The target is ferrous iron transport protein A from Eubacteriales, a small protein involved in bacterial iron uptake.

Target sequence: MLTLNDLKKNETGIITEIHLTGLMKCRLIDMGVTTGAAVTMLRAAPLGDPIEFHILGYSLSLRRNEAKKIIIERTTDKNGCN

The starting binder is an antibody Fv with a heavy chain (HC) and a light chain (LC): VH: QVQLQESGPGLVKPSETLSLTCTVSGFSVSIGIWHWVRQAPGKGLEWLGVIMDGSDTDYNTPFTSRLTISVDTSKNQFSLKLSSVTAADTAVYYCARNDDQYNVHWGQGTLVTVSS VL: EIVLTQSPDFQSVTPKEKVTITCRASQSVSDGLHWYQQKPDQSPKLLIKHTSESVSGIPSRFSGSGSGTDFTLTINSLEAEDAATYYCQQNQTSPVTFGQGTKLEIK

In silico complex, binder last:
Amino acid sequence: MLTLNDLKKNETGIITEIHLTGLMKCRLIDMGVTTGAAVTMLRAAPLGDPIEFHILGYSLSLRRNEAKKIIIERTTDKNGCN
Amino acid sequence: QVQLQESGPGLVKPSETLSLTCTVSGFSVSIGIWHWVRQAPGKGLEWLGVIMDGSDTDYNTPFTSRLTISVDTSKNQFSLKLSSVTAADTAVYYCARNDDQYNVHWGQGTLVTVSS
Amino acid sequence: EIVLTQSPDFQSVTPKEKVTITCRASQSVSDGLHWYQQKPDQSPKLLIKHTSESVSGIPSRFSGSGSGTDFTLTINSLEAEDAATYYCQQNQTSPVTFGQGTKLEIK
Repeated sequence: MLTLNDLKKNETGIITEIHLTGLMKCRLIDMGVTTGAAVTMLRAAPLGDPIEFHILGYSLSLRRNEAKKIIIERTTDKNGCN
Repeated sequence: QVQLQESGPGLVKPSETLSLTCTVSGFSVSIGIWHWVRQAPGKGLEWLGVIMDGSDTDYNTPFTSRLTISVDTSKNQFSLKLSSVTAADTAVYYCARNDDQYNVHWGQGTLVTVSS
Repeated sequence: EIVLTQSPDFQSVTPKEKVTITCRASQSVSDGLHWYQQKPDQSPKLLIKHTSESVSGIPSRFSGSGSGTDFTLTINSLEAEDAATYYCQQNQTSPVTFGQGTKLEIK
């Protein structure tokens, strides 16, 4: 199962599920982090966290533990052809 | 300006627990990402683990059974406990922090010697 | 775990010369490779982040390049104060790992 934490620099994934809960989930949804959104990994901090992502024209920083809870498909995979 | 300062005993006996504290100034320890790294004399750097947002921990594989990293928010400190130490645990221990501009801030380091 | 192998282990260099240090990763780390300087009895200091990004307060003579598995730190016109041990570090894949270090001495 691929997550945002699995993206390498400049790779893009499409969000399919969000397994975060509580206030953090609500905050991310309010910021546009929802299913169907395209997310591109930009960089990670030298000692690991946070990871900076590009989504909907904005930059968003997530911890690796948060990124692991956002499920994606790679953009070169099927676009619903299955 | 965030400052990090390690403290603790410089000498620990074999089989006992090594206990160190990193005191943080200028930023709340309950927020952010706080690391322990060590360096044996004459050797390279070894990452031990991290505590994130006061509770989420991740430890390097060789240390998962012996290492505990925790936070004391009332003192604005985070701590390392390494159990069952041997001479191989003799090192300079550093605390470190990533900031949100992706820079790394290091403490000055403290030498801990494991010896009878 | 990703092993980082630096070359050379040791180099003695004349001031004003160009110095290159390499770091090879056992598998791709994309551009998630960082460089540190450590002087004797001091903490490590971040020099270059994300392969080639400058760090505030670091002299412009330090630069980085590479991608994937092969990375280079370059010091243009070496200064006497650059005598130190240099480490590469990755965190593309947990655990965080460091190279074994490259010691530079000034003639």

The site centres on a target loop of Ala45, Pro46, Leu47, Gly48, Asp49 and Pro50, which offers nonpolar surface and backbone groups for hydrogen bonding. Around it lie the target's positively charged Lys8, Lys9, Arg43, Arg63 and Arg64. Binder residues are marked HC or LC and numbered sequentially along each chain; unmarked residues belong to the target. All structures and effects described here are computed, not measured. Each candidate is compared with its parent, the best design up to that point.

What happens with glutamine in place of LC Ser30 and tyrosine in place of LC Asn91?

Prediction: The pair is deleterious. In the parent, LC Ser30 in CDR-L1 only grazes Lys9, while LC Asn91 in CDR-L3 rests against Pro46 and hydrogen-bonds through its backbone to Arg64. A tyrosine ring may crowd the target loop, but the candidate has no reliable pose and the two effects cannot be separated.

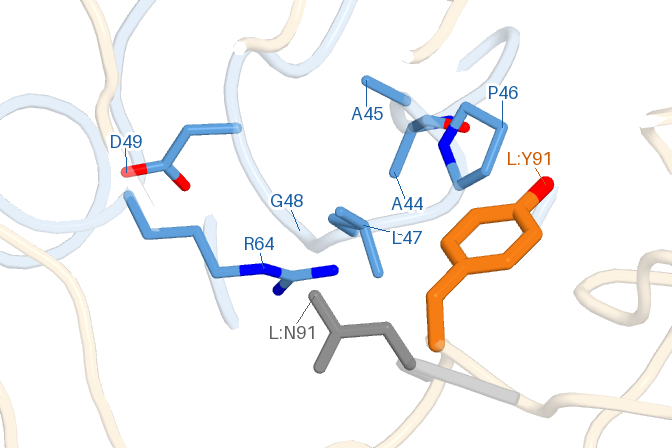
Tyrosine (orange) in place of LC Asn91 (gray), overlaid on the parent's pose, with target residues Ala44 to Asp49 and Arg64 in blue. These views use one predicted model apiece and draw its polar contacts as dashes; the text follows the consensus of the predictions, so the two can differ.

How does lysine in place of LC Gln89 fare?

Prediction: This candidate is less likely to bind, by the model. The parent's glutamine, in CDR-L3, hydrogen-bonds to the backbone of Pro46. The lysine cannot be placed with confidence, though a charge beside this nonpolar stretch would plausibly be costly to bury.

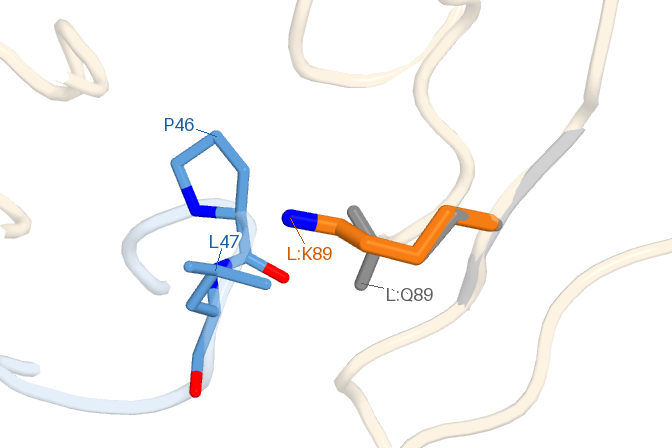
Lysine in place of LC Gln89, overlaid on the parent's pose near Pro46 and Leu47.

What about isoleucine in place of HC Val104, with valine in place of LC Gln92?

Prediction: Together they are neutral, and the parent stays. HC Val104 in CDR-H3 touches both Pro46 and Leu47, whereas isoleucine keeps only Leu47. The faint contacts of LC Gln92 with Leu7, Lys8 and Arg64 fade with valine. These small losses appear either unimportant or offset.

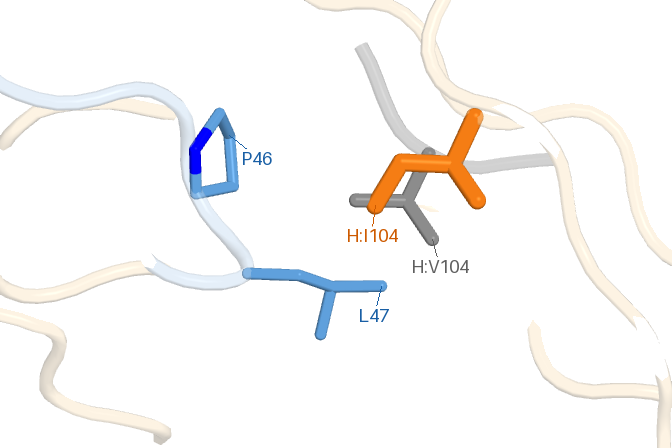
Isoleucine in place of HC Val104, beside Pro46 and Leu47.

What follows from leucine in place of HC Asp56 and arginine in place of LC Gln89?

Prediction: The edits are expected to destabilize the complex. They remove the CDR-H2 aspartate that pairs with Arg63 and the glutamine that bonds to the Pro46 backbone. No dependable pose emerges. The result echoes lysine at LC 89, although the leucine may also contribute.

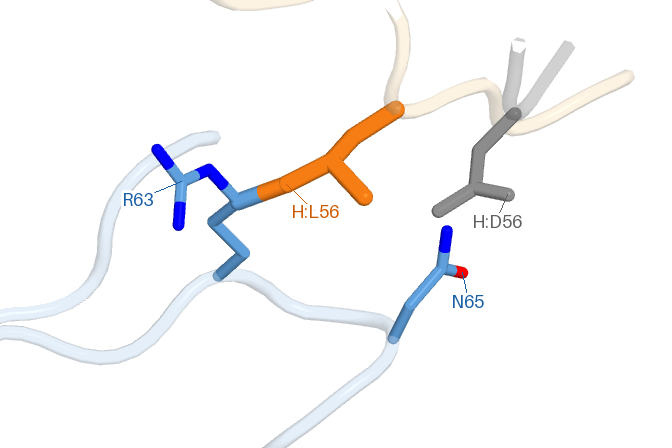
Leucine in place of HC Asp56, with Arg63 and Asn65.

How does the binder respond to tyrosine in place of LC Asp31 and isoleucine in place of LC Gln89?

Prediction: It is about as likely to bind, by the model, and neither edit is kept. The salt bridge from LC Asp31 in CDR-L1 to Lys9 can no longer form, nor can the glutamine's hydrogen bond. With the new pose uncertain, the contacts do not explain this tolerance.

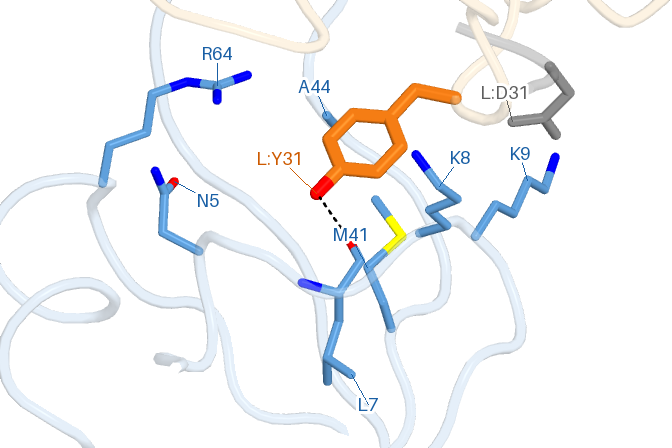
Tyrosine in place of LC Asp31, with target residues including Lys8, Lys9 and Arg64.

What comes of threonine in place of HC Ala96 together with tyrosine in place of LC Asn91?

Prediction: The combination is deleterious. HC Ala96, at the base of CDR-H3, just brushes Leu47 in the parent, and LC Asn91 lies against Pro46. Both candidates carrying this tyrosine fall behind and lack a trustworthy pose, which suggests limited room at LC 91 without isolating the cause.

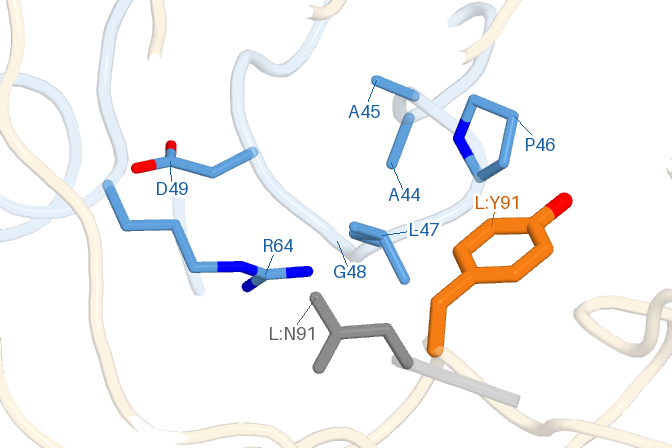
Tyrosine in place of LC Asn91, alongside Ala44 to Asp49 and Arg64.

What is the effect of serine in place of HC Met52 and lysine in place of LC His50?

Prediction: By the model, binding becomes less likely. HC Met52 in CDR-H2 lightly touches Asp49 and Arg63, while LC His50 in CDR-L2 leans on Arg43 and hydrogen-bonds to the Ala44 backbone. Lysine could be repelled by Arg43, but the new geometry is unresolved and either edit may be responsible.

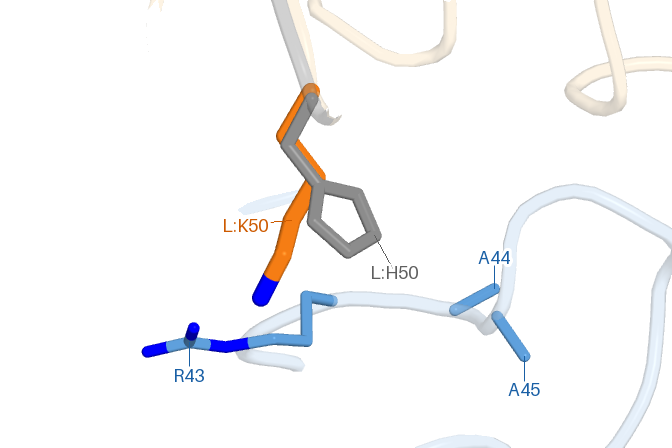
Lysine in place of LC His50, overlaid on the parent's pose beside Arg43, Ala44 and Ala45.

What does lysine in place of HC Val104 do?

Prediction: It is expected to destabilize the complex. Valine gives Pro46 and Leu47 a compact hydrophobic partner. Lysine is longer and charged, and probably suits that surface poorly, though the model settles on no clear arrangement for it.

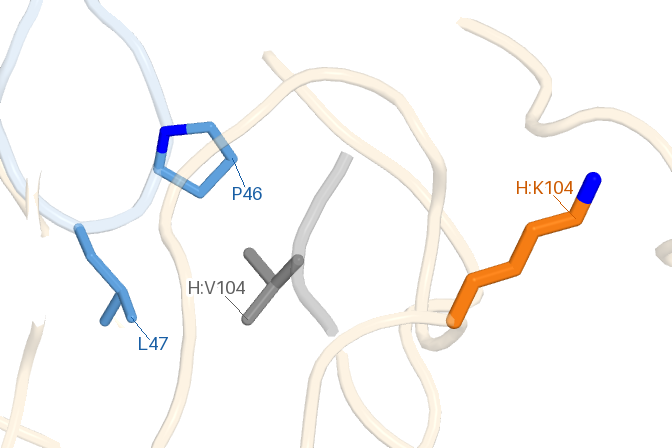
Lysine in place of HC Val104, overlaid on the parent's pose with Pro46 and Leu47.

How about arginine in place of HC Asn98?

Prediction: The edit is deleterious. This CDR-H3 asparagine sits against Leu47 and hydrogen-bonds to the backbone of Asp49. Arginine might seem a natural partner for an aspartate, but a close backbone contact probably calls for a short side chain. There is no reliable pose to confirm this.

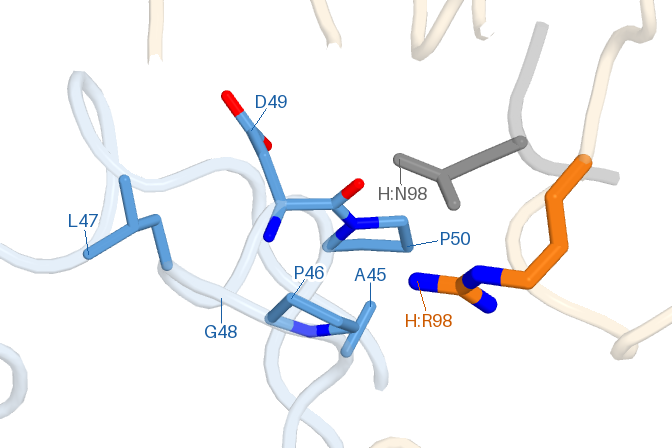
Arginine in place of HC Asn98, with the target loop from Ala45 to Pro50.

What happens with asparagine in place of HC Asp56 and aspartate in place of LC Thr93?

Prediction: The pair is beneficial, and this candidate becomes the parent. HC Asn56 gives up the salt bridge to Arg63 but still lies against that residue. LC Thr93 in CDR-L3 has no consistent target contact, whereas aspartate just reaches Arg64. Negative charge near that arginine may help, but neither edit is tested alone.

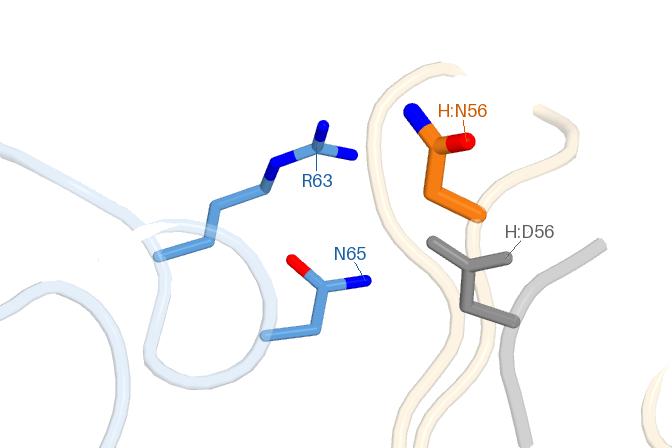
Asparagine in place of HC Asp56, near Arg63 and Asn65.

How does phenylalanine in place of HC Val104 fare?

Prediction: The candidate is far less likely to bind, by the model. Valine contacts Leu47 in this parent, and no convincing pose is found with phenylalanine. Since isoleucine is tolerated in a paired edit and lysine alone is not, the position seems to need modest size as well as nonpolar character.

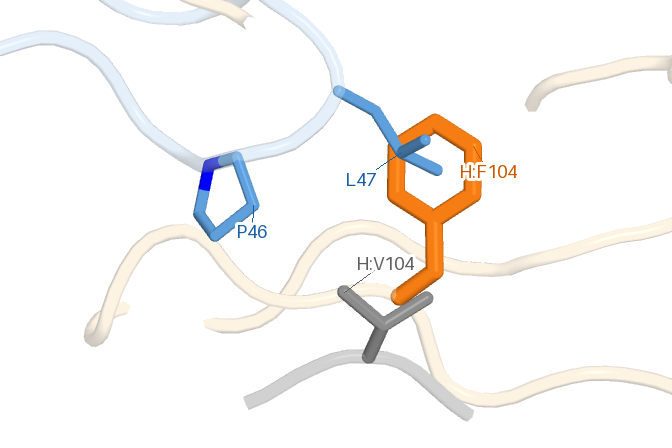
Phenylalanine in place of HC Val104, overlaid on the parent's pose next to Pro46 and Leu47.

What does serine in place of LC Asn91 do?

Prediction: It is expected to stabilize the complex greatly, and it is carried forward. In the parent, asparagine hydrogen-bonds to the backbones of Ala44 and Ala45. Serine drops those bonds while keeping the Pro46 contact and its own backbone bond to Arg64; elsewhere, HC Asn56 loses its contact with Arg63. Lost contacts do not explain a gain. Perhaps the smaller residue lets the target loop seat more comfortably, which would also fit the tyrosine candidates.

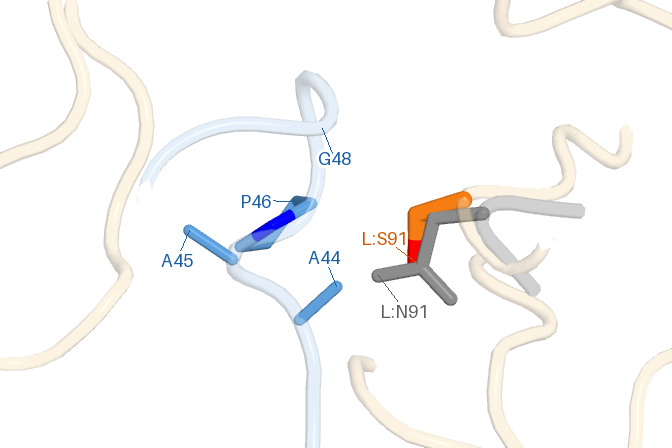
Serine in place of LC Asn91, with Ala44, Ala45, Pro46 and Gly48.

What about serine in place of HC Asp53?

Prediction: The edit is neutral and is not retained. The CDR-H2 aspartate forms a salt bridge with Arg63, while serine makes no lasting contact with the target. The bridge seems to add little, possibly because its attraction only just repays the cost of displacing water from the charges.

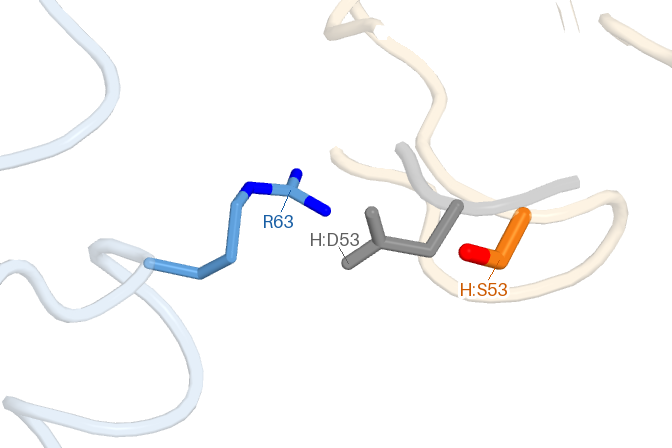
Serine in place of HC Asp53, shown with Arg63.

What follows from asparagine in place of HC Asp53 and leucine in place of HC Tyr102?

Prediction: Binding is less likely, by the model. The Arg63 salt bridge goes again, although HC Asn56 regains contact with that arginine. HC Tyr102 in CDR-H3 covers Arg43, Ala45 and Pro46 and hydrogen-bonds to Glu52; leucine reaches only Ala45 and Pro46. Because serine at HC 53 is neutral, the missing aromatic side chain is the likelier cause, though it is not isolated.

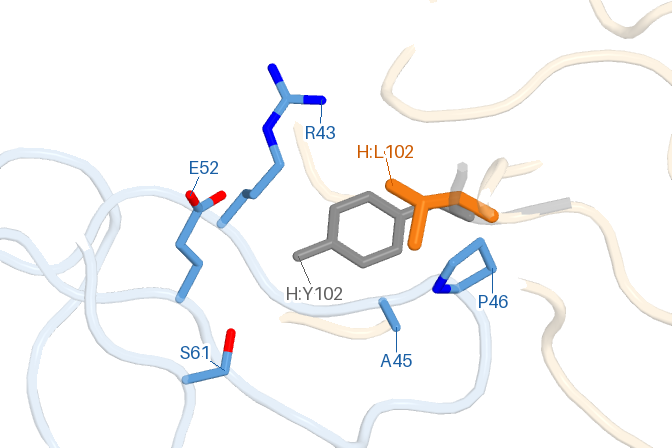
Leucine in place of HC Tyr102, with Arg43, Ala45, Pro46 and Glu52.

What comes of tyrosine in place of HC His35 and tryptophan in place of HC Tyr102?

Prediction: The two are beneficial together, and both pass into the parent. HC Tyr35 in CDR-H1 keeps the histidine's contact with Leu47 and adds a hydrogen bond to the Asp49 backbone. HC Trp102 loses the hydrogen bond to Glu52 but spreads across Arg43, Ala44, Ala45, Pro46, Pro50 and Glu52.

Nearby, framework residue HC Trp47 gains a bond to the Leu47 backbone, and a close approach of like charges between HC Asp58 and Asp49 disappears. HC Ile33 loses touch with Pro50, as does HC Asn98 with Ala45. Broader coverage and new backbone bonds plausibly outweigh those losses, with the credit belonging to the pair.

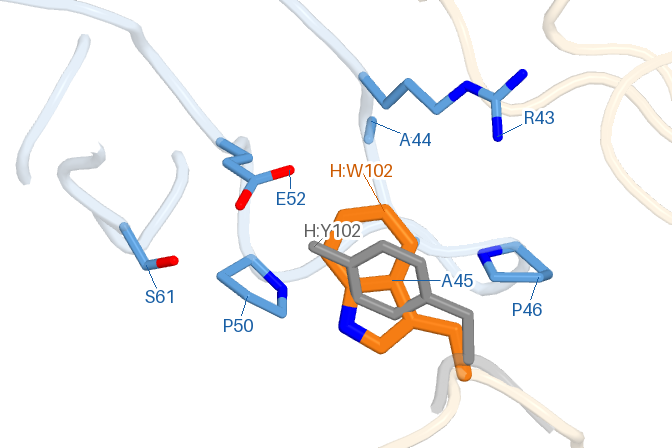
Tryptophan in place of HC Tyr102, with Arg43 to Pro46, Pro50 and Glu52.

What is the effect of alanine in place of HC Ile33 and isoleucine in place of HC Met52?

Prediction: They are expected to destabilize the complex severely, so the parent stands. HC Ile33 in CDR-H1 and HC Met52 both press against Asp49 and Arg63. Alanine retains only Asp49, which the new isoleucine scarcely reaches. Also lost are the HC Asp53 salt bridge to Arg63, the HC Asn56 hydrogen bond to Asn65 and the LC Gln92 contact with Lys8, suggesting that the original pair supports the wider interface.

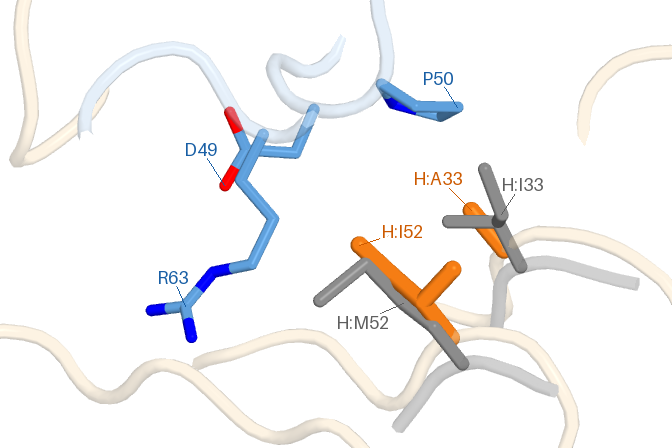
Alanine in place of HC Ile33 and isoleucine in place of HC Met52, with the parent overlaid on the new pose near Asp49, Pro50 and Arg63.

The best design overall carries HC Tyr35, HC Asn56, HC Trp102, LC Ser91 and LC Asp93. By the model, it is far more likely to bind than the starting design, and its interface is predicted with confidence.

Its sequence: VH: QVQLQESGPGLVKPSETLSLTCTVSGFSVSIGIWYWVRQAPGKGLEWLGVIMDGSNTDYNTPFTSRLTISVDTSKNQFSLKLSSVTAADTAVYYCARNDDQWNVHWGQGTLVTVSS VL: EIVLTQSPDFQSVTPKEKVTITCRASQSVSDGLHWYQQKPDQSPKLLIKHTSESVSGIPSRFSGSGSGTDFTLTINSLEAEDAATYYCQQSQDSPVTFGQGTKLEIK

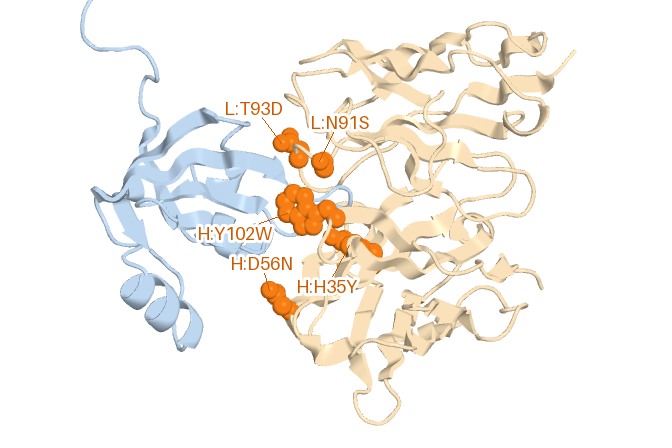
The whole final complex, with the target in pale blue, the binder in pale orange and side chains that differ from the start as orange spheres.

The predictions favor a binder that closely surrounds Pro46 and Leu47. That means a small residue at LC 91, where serine gives the clearest single gain, and a compact aliphatic one at HC 104, with LC His34 and LC Val96 completing the contact. They also favor a broad aromatic at HC 102 together with tyrosine at HC 35. HC Tyr35, HC Trp47, HC Asn98, LC His50 and LC Gln89 supply hydrogen bonds to the target backbone from Ala44 to Asp49.

Toward the rim, the model prefers HC Ile33 and HC Met52 as a nonpolar pair reaching both Asp49 and Arg63. The acidic LC Asp31, LC Glu53 and HC Asp53 meet the target's positive charges, though the salt bridges to Arg63 appear individually dispensable. The edits to avoid are long, positively charged side chains at LC 89, HC 98 and HC 104, and bulky rings at HC 104 and probably LC 91.